# Side-chain changes in a minibinder for thiamine diphosphokinase

The target is thiamine diphosphokinase from a Marinimicrobia bacterium.

Target sequence: MKSLFKSPIVILVNGLFPTSPAPLEILENAGTVICTDGAINKLEKLDLIPHIIIGDLDSKDIHIEFKGLIVRDTNQYNTDLEKALGWAVMNNVKRLTILGATGLREDMTLANHYILFDYYDKIEIKMITDYHTISCHKGKQSFHSSPGKNISLFVKDYDTTVSTINLKYSLNKSLLDPSSRAISNESLTDNFEVDSSGPILVFKDHLES

Starting binder: SEKEELMFKYKDAADVVEEKTGDEQEAALEAFLQLAKDNGFSDEQVEDLREAMKKTKDANHIFFYAVQIVQNR

Predicted structure:
Amino acid sequence: MKSLFKSPIVILVNGLFPTSPAPLEILENAGTVICTDGAINKLEKLDLIPHIIIGDLDSKDIHIEFKGLIVRDTNQYNTDLEKALGWAVMNNVKRLTILGATGLREDMTLANHYILFDYYDKIEIKMITDYHTISCHKGKQSFHSSPGKNISLFVKDYDTTVSTINLKYSLNKSLLDPSSRAISNESLTDNFEVDSSGPILVFKDHLES
Amino acid sequence: SEKEELMFKYKDAADVVEEKTGDEQEAALEAFLQLAKDNGFSDEQVEDLREAMKKTKDANHIFFYAVQIVQNR
Repeated sequence: MKSLFKSPIVILVNGLFPTSPAPLEILENAGTVICTDGAINKLEKLDLIPHIIIGDLDSKDIHIEFKGLIVRDTNQYNTDLEKALGWAVMNNVKRLTILGATGLREDMTLANHYILFDYYDKIEIKMITDYHTISCHKGKQSFHSSPGKNISLFVKDYDTTVSTINLKYSLNKSLLDPSSRAISNESLTDNFEVDSSGPILVFKDHLES
Repeated sequence: SEKEELMFKYKDAADVVEEKTGDEQEAALEAFLQLAKDNGFSDEQVEDLREAMKKTKDANHIFFYAVQIVQNR
């Protein structure tokens, strides 16, 4: 199916703006940049122009004349990230990267992680911070890595079983609760695998060392 | 829908602009702008598109600006 959107597709939200090379390189090399209305001013300071702005747009928070696509969404129940992801799904986006979703308000940071649990089966998402690449999946998934990279796992449901390959603290159909019990695992090789009976978040250190 | 078909025409035309260089790119841009004229863009809107291409050098950017104009009719 032909896409209206040039890949790679990036959503920038108004958490802490990226400062490390991995998320900055992704932003600089994006084919399409979707920006929530709260994040627009940060791009202006870097002479970066988004292709799409999504948000309430009630106030004139946009201080420059914008010559791209504006998507007005006044839903008071949804967060900015939910508005952007919902719009992306409606427009048949299959894969995207979220930047700037963590590091300021802790409640919004936590909410943005829960939103990954809501969308993992609708669209392929990586949420990338200064420290981690974060994804959500169900079933078996393989990951590129390198020896020593920090790997943390979080589940949402109390009945999830998890098996891993090539992690230091192996899991073998282990029952995981929503808890801190699976943080700070470690990749043993250039790849690892996580097989989960329910949705699981995987936090992986960035590939460069 | 008719709006959807038009958006894909703008996408196709913008893709040609991105693929070309030099004089061929300028000809592709003029074809994009003629498509806009033929589909109800004002002279001012057409010049906004031309200026946006000069400033961004990004055909994907002018595509989304054209989509904005089509959706606001």

None of these binders has been made or assayed; all structures and outcomes are computed.

## Glutamate 18 to lysine, aspartate 58 to glutamate

These changes are predicted to render the binder far less potent than the parent (the best design so far, here the starting one). In the parent, Glu18 on helix 1 forms a salt bridge with target Lys6, and loop residue Asp58 hydrogen-bonds to target His51. The variant has no reliable docking arrangement. Charge repulsion or the longer acid could be responsible.

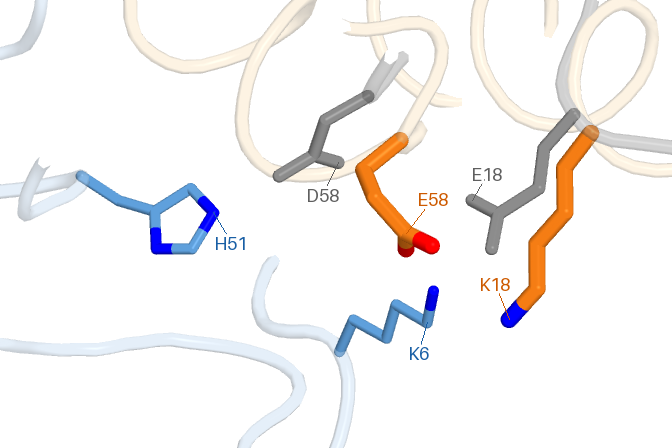
Glutamate 18 to lysine and aspartate 58 to glutamate, overlaid on the parent's pose, with old side chains gray, new ones orange, and target Lys6 and His51 blue. Throughout, dashed lines are the polar contacts of just the one model drawn; the text goes by what most predictions agree on, which may be fewer bonds.

## Lysine 11 to tryptophan

Predicted binding with tryptophan here worsens sharply. Lys11, on helix 1, rests against target Leu4, and the variant cannot be placed with confidence. A rigid indole may not fit where a flexible chain does.

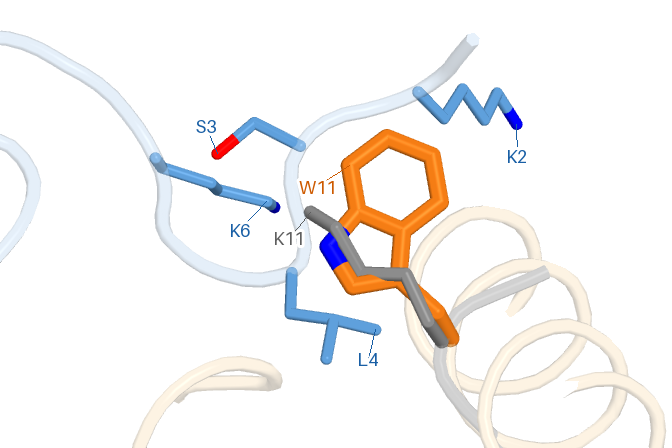
Lysine 11 to tryptophan, with target Lys2, Ser3, Leu4 and Lys6.

## Lysine 11 to valine

Valine at the same position is a large predicted regression. The bound arrangement is again uncertain. Valine may be too short to reach target Leu4, and its branching suits helices poorly. Hydrophobicity alone seems no substitute for lysine's long, slender chain.

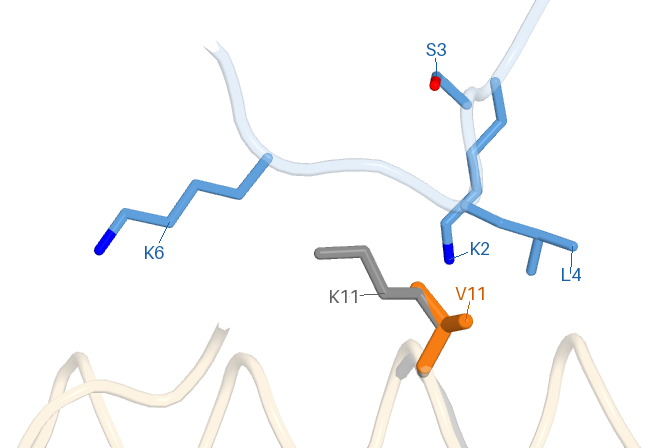
Lysine 11 to valine, overlaid on the parent's pose, with target Lys2, Ser3, Leu4 and Lys6.

## Phenylalanine 64 to asparagine, glutamine 68 to valine

This pair on helix 4 strongly disfavors modelled binding. The parent's Phe64 nestles among target Phe5, Thr32, His51, Ile52 and Leu69, while Gln68 touches target Leu69 and hydrogen-bonds to the backbone of target Ile70. No convincing complex emerges, plausibly because asparagine cannot fill the ring's space and valine's side chain cannot hydrogen-bond.

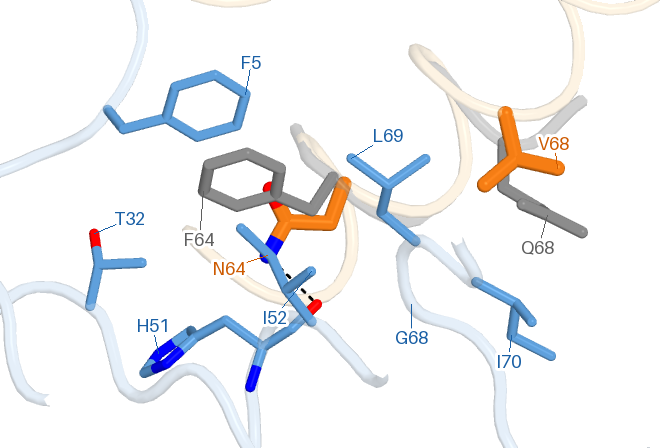
Phenylalanine 64 to asparagine and glutamine 68 to valine, with target residues including Phe5, Ile52, Leu69 and Ile70.

## Histidine 61 to glutamate

Glutamate here is expected to make the binder much less potent. His61, on helix 4, lies against target Ile49 and His51 and hydrogen-bonds to the target backbone at Pro50 and Lys67. The variant's placement is unresolved. A carboxylate lacks the flat ring and cannot donate to backbone carbonyls, which may explain the loss.

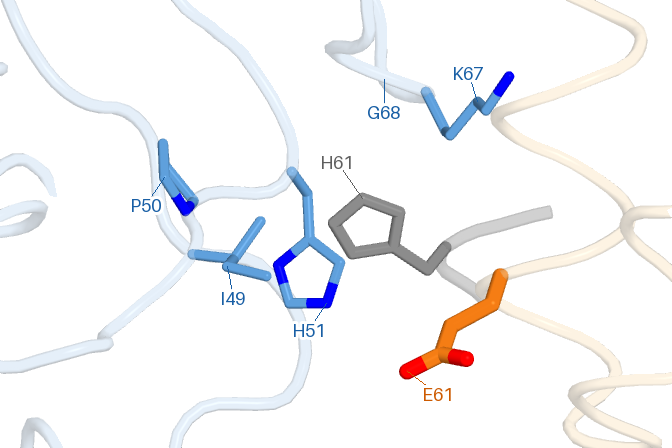
Histidine 61 to glutamate, with target Ile49, Pro50, His51, Lys67 and Gly68.

## Phenylalanine 63 to valine

Computed binding with valine here worsens. Phe63, on helix 4, covers target Leu4, which valine only grazes. Binder Asn60 also loses its contact with target His51 and its hydrogen bond to the backbone of target Gly31, although binder Phe8 picks up target Ser3. The large ring probably helps seat the helix.

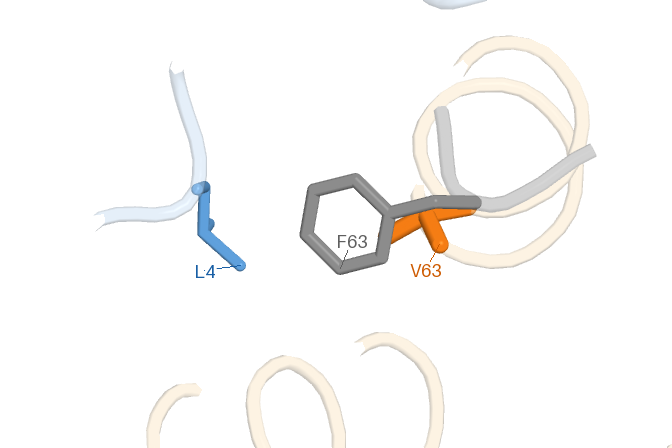
Phenylalanine 63 to valine, with target Leu4.

## Glutamate 18 to glutamine

Glutamine here scarcely alters predicted binding. The salt bridge to target Lys6 gives way to a glancing contact, while binder Met7 and Lys11 gain contacts with target Leu4 and Ser3, respectively. The bridge looks dispensable, so its loss alone probably does not explain the first variant.

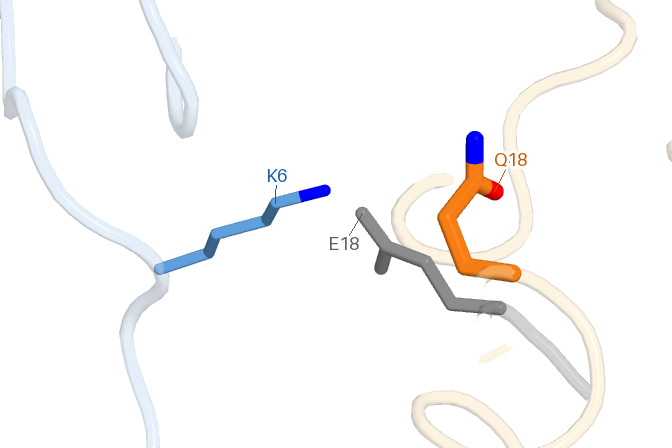
Glutamate 18 to glutamine, with target Lys6.

## Aspartate 15 to proline

Proline here strongly disfavors predicted binding. Asp15 has no lasting target contact in the parent, yet the variant yields no trustworthy complex. Proline lacks a backbone amide hydrogen and likely distorts helix 1, which carries the residues that meet the target's N-terminal stretch.

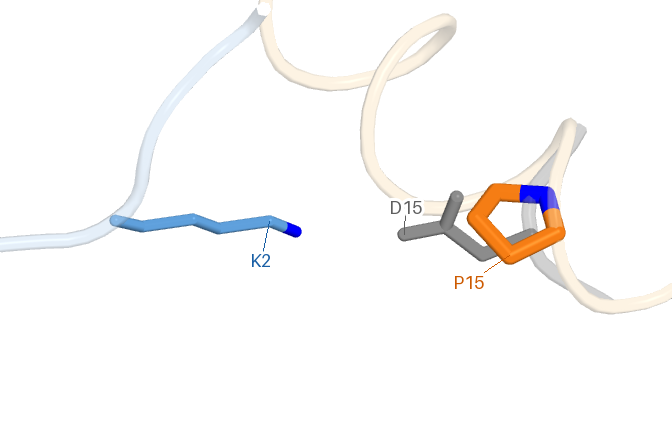
Aspartate 15 to proline, overlaid on the parent's pose, with target Lys2.

## Tyrosine 10 to phenylalanine

This change is predicted to make the binder more potent, and the variant becomes the parent. Neither ring consistently touches the target, but binder Asp15 gains a salt bridge with target Lys2. Removing the hydroxyl may adjust how helix 1 sits, though direct contacts do not explain the gain.

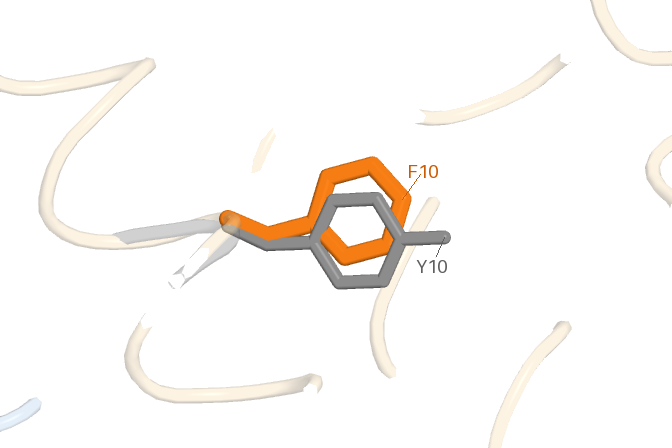
Tyrosine 10 to phenylalanine, with no target residue near enough to draw.

## Phenylalanine 64 to glutamine

Modelled binding with glutamine here worsens. It still touches target His51, Ile52 and Leu69 and adds a hydrogen bond to the backbone of target Leu4, but gives up target Phe5 and Thr32. The polar bond apparently cannot repay the loss of a ring in this largely hydrophobic patch.

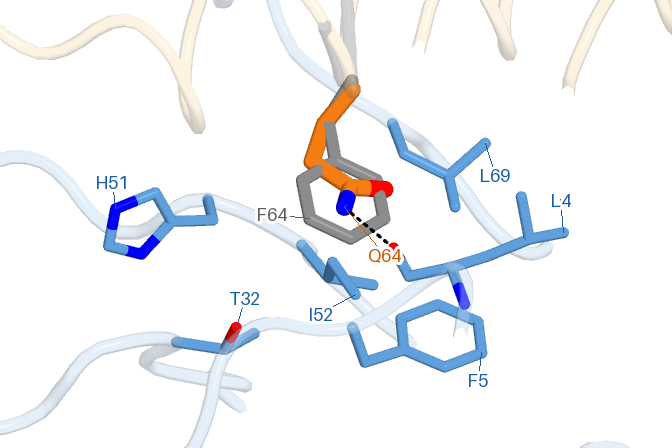
Phenylalanine 64 to glutamine, with target Leu4, Phe5, Thr32, His51, Ile52 and Leu69.

## Lysine 54 to glutamate, phenylalanine 64 to glutamine

Together, these are a large predicted regression from the parent. Gln64 behaves much as before but also loses target Leu69, and the bridge from binder Asp15 to target Lys2 disappears. Since Gln64 alone costs less, the charge reversal on helix 3 seems to add harm in this background. Any effect is presumably indirect, as neither residue at 54 stays in contact with the target.

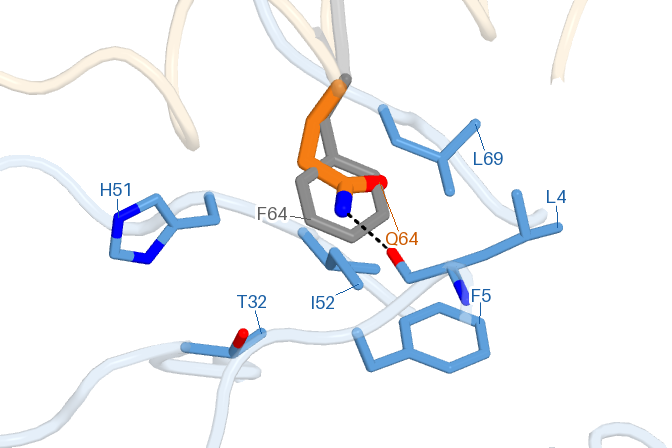
Phenylalanine 64 to glutamine in the double variant, with target Leu4, Phe5, Thr32, His51, Ile52 and Leu69.

## Glutamine 68 to isoleucine

Isoleucine here heavily disfavors computed binding. The variant has no dependable bound position. Isoleucine cannot reproduce glutamine's hydrogen bond to the backbone of target Ile70, and its branching near the main chain may fit badly beside target Leu69.

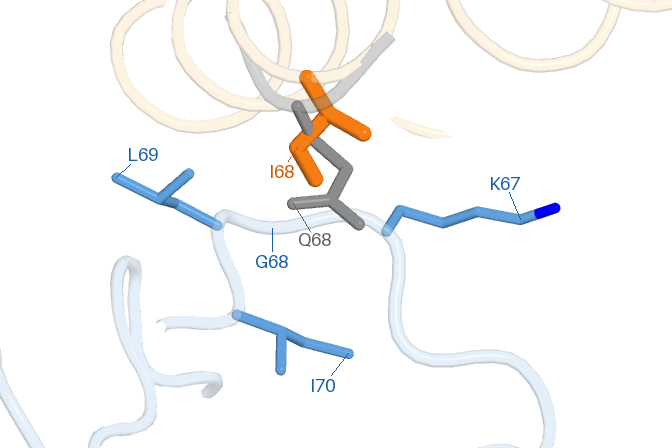
Glutamine 68 to isoleucine, with target Lys67, Gly68, Leu69 and Ile70.

## Glutamine 68 to methionine

Methionine is expected to leave the binder less potent than the parent. It lies along target Leu69 and Ile70 without the backbone hydrogen bond, and binder His61 shifts from target Ile49 and His51 toward target Lys67. The penalty is milder than isoleucine's, suggesting that both an unbranched shape and an amide tip matter.

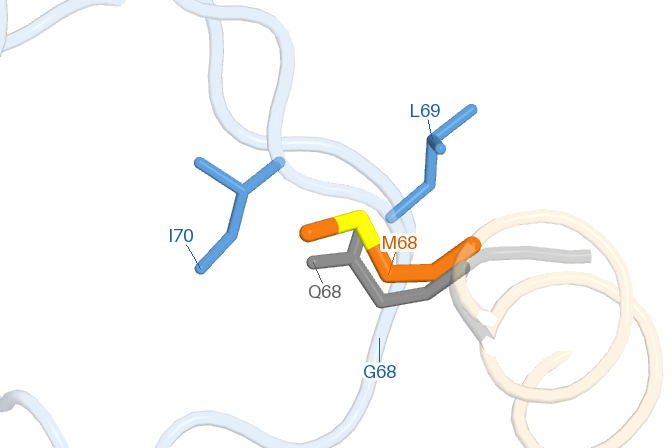
Glutamine 68 to methionine, with target Gly68, Leu69 and Ile70.

## Methionine 7 to isoleucine, alanine 52 to leucine

Predicted binding with this pair improves, and both changes join Phe10 in the new parent. On helix 1, Ile7 settles against target Leu4, which methionine only brushes. On helix 3, Leu52 just reaches target Lys67, whereas alanine makes no regular contact. Closer hydrophobic packing around target Leu4 is a plausible reason, but neither change is tested alone.

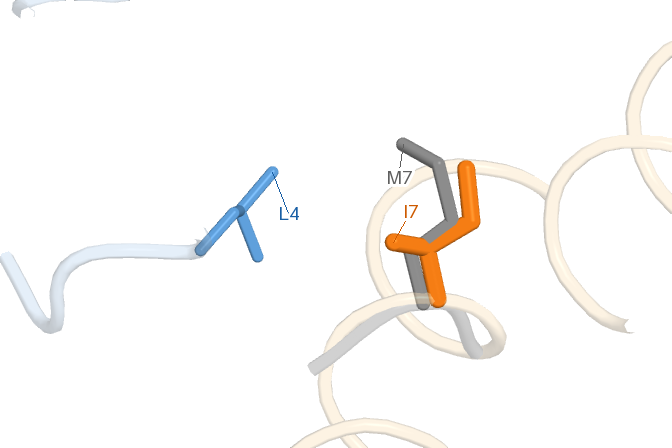
Methionine 7 to isoleucine, with target Leu4.

## Phenylalanine 8 to arginine

Arginine here has a roughly neutral influence on modelled binding, so the parent keeps Phe8. Both side chains reach from helix 1 to target Met1 and Leu4, and arginine adds a hydrogen bond to the backbone of target Lys2. Its long aliphatic stem may stand in for the ring.

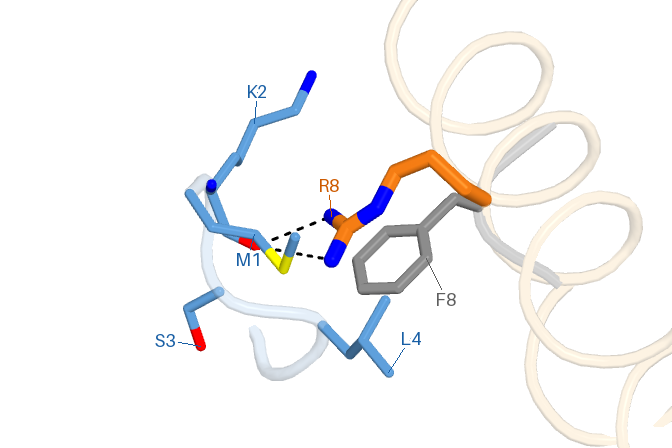
Phenylalanine 8 to arginine, with target Met1, Lys2, Ser3 and Leu4.

## Histidine 61 to asparagine, valine 67 to lysine

These helix 4 changes are predicted to make the binder less potent. In this parent, His61 touches target Ile49 and His51 and hydrogen-bonds to the latter. Asparagine still touches target His51 but bonds to the backbone of target Ile49 instead. At position 67, lysine contacts target Leu69 as valine does. Binder Leu52 and Thr56 gain packing against target Lys67 and Ile49, respectively. The cost could come from the lost ring, the charge beside a leucine, or both.

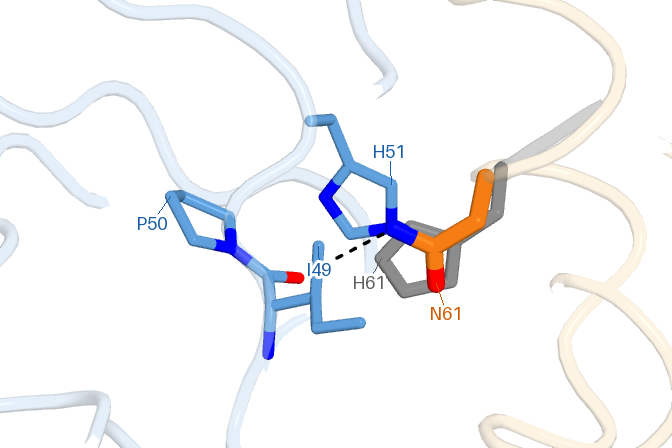
Histidine 61 to asparagine, with target Ile49, Pro50 and His51.

## What the predictions favor

The best design carries methionine 7 to isoleucine, tyrosine 10 to phenylalanine and alanine 52 to leucine. It ranks far above the start in predicted binding, with a confidently modelled interface.

Final binder: SEKEELIFKFKDAADVVEEKTGDEQEAALEAFLQLAKDNGFSDEQVEDLRELMKKTKDANHIFFYAVQIVQNR

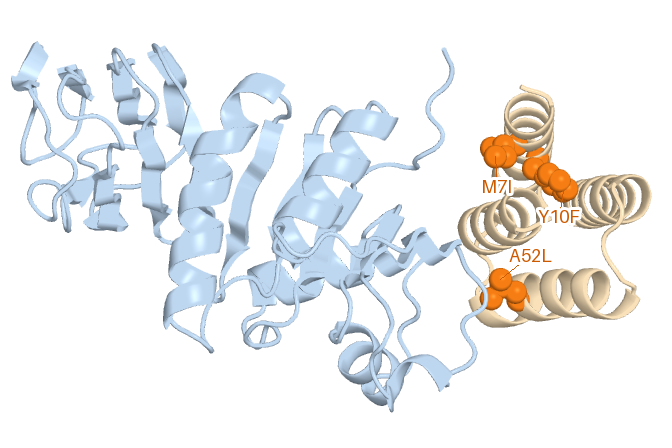
The final complex, with the target pale blue, the binder pale orange and side chains that differ from the start as orange spheres.

On helix 4, the predictions favor phenylalanine at 64 for the patch around target Phe5, Ile52 and Leu69, with Phe63 and Val67 packing nearby. Hydrogen-bonding side chains surround them: Asn60, His61 and loop residue Asp58 near target Thr32 and His51, and Gln68 at the backbone of target Ile70.

On helix 1, they favor enclosing target Leu4 with Ile7, the long chain of Lys11, and phenylalanine or arginine at 8. Acids at 12 and 15 pair with target Lys2, while the charge at 18 appears optional. Away from the interface, phenylalanine is preferred to tyrosine at 10.

The predictions argue against proline at 15, tryptophan or valine at 11, glutamate at 61, a small side chain at 63, an amide at 64 and a hydrophobic replacement at 68. Glutamate at 54 and lysine at 18 or 67 are suspect, though each is seen only alongside another change.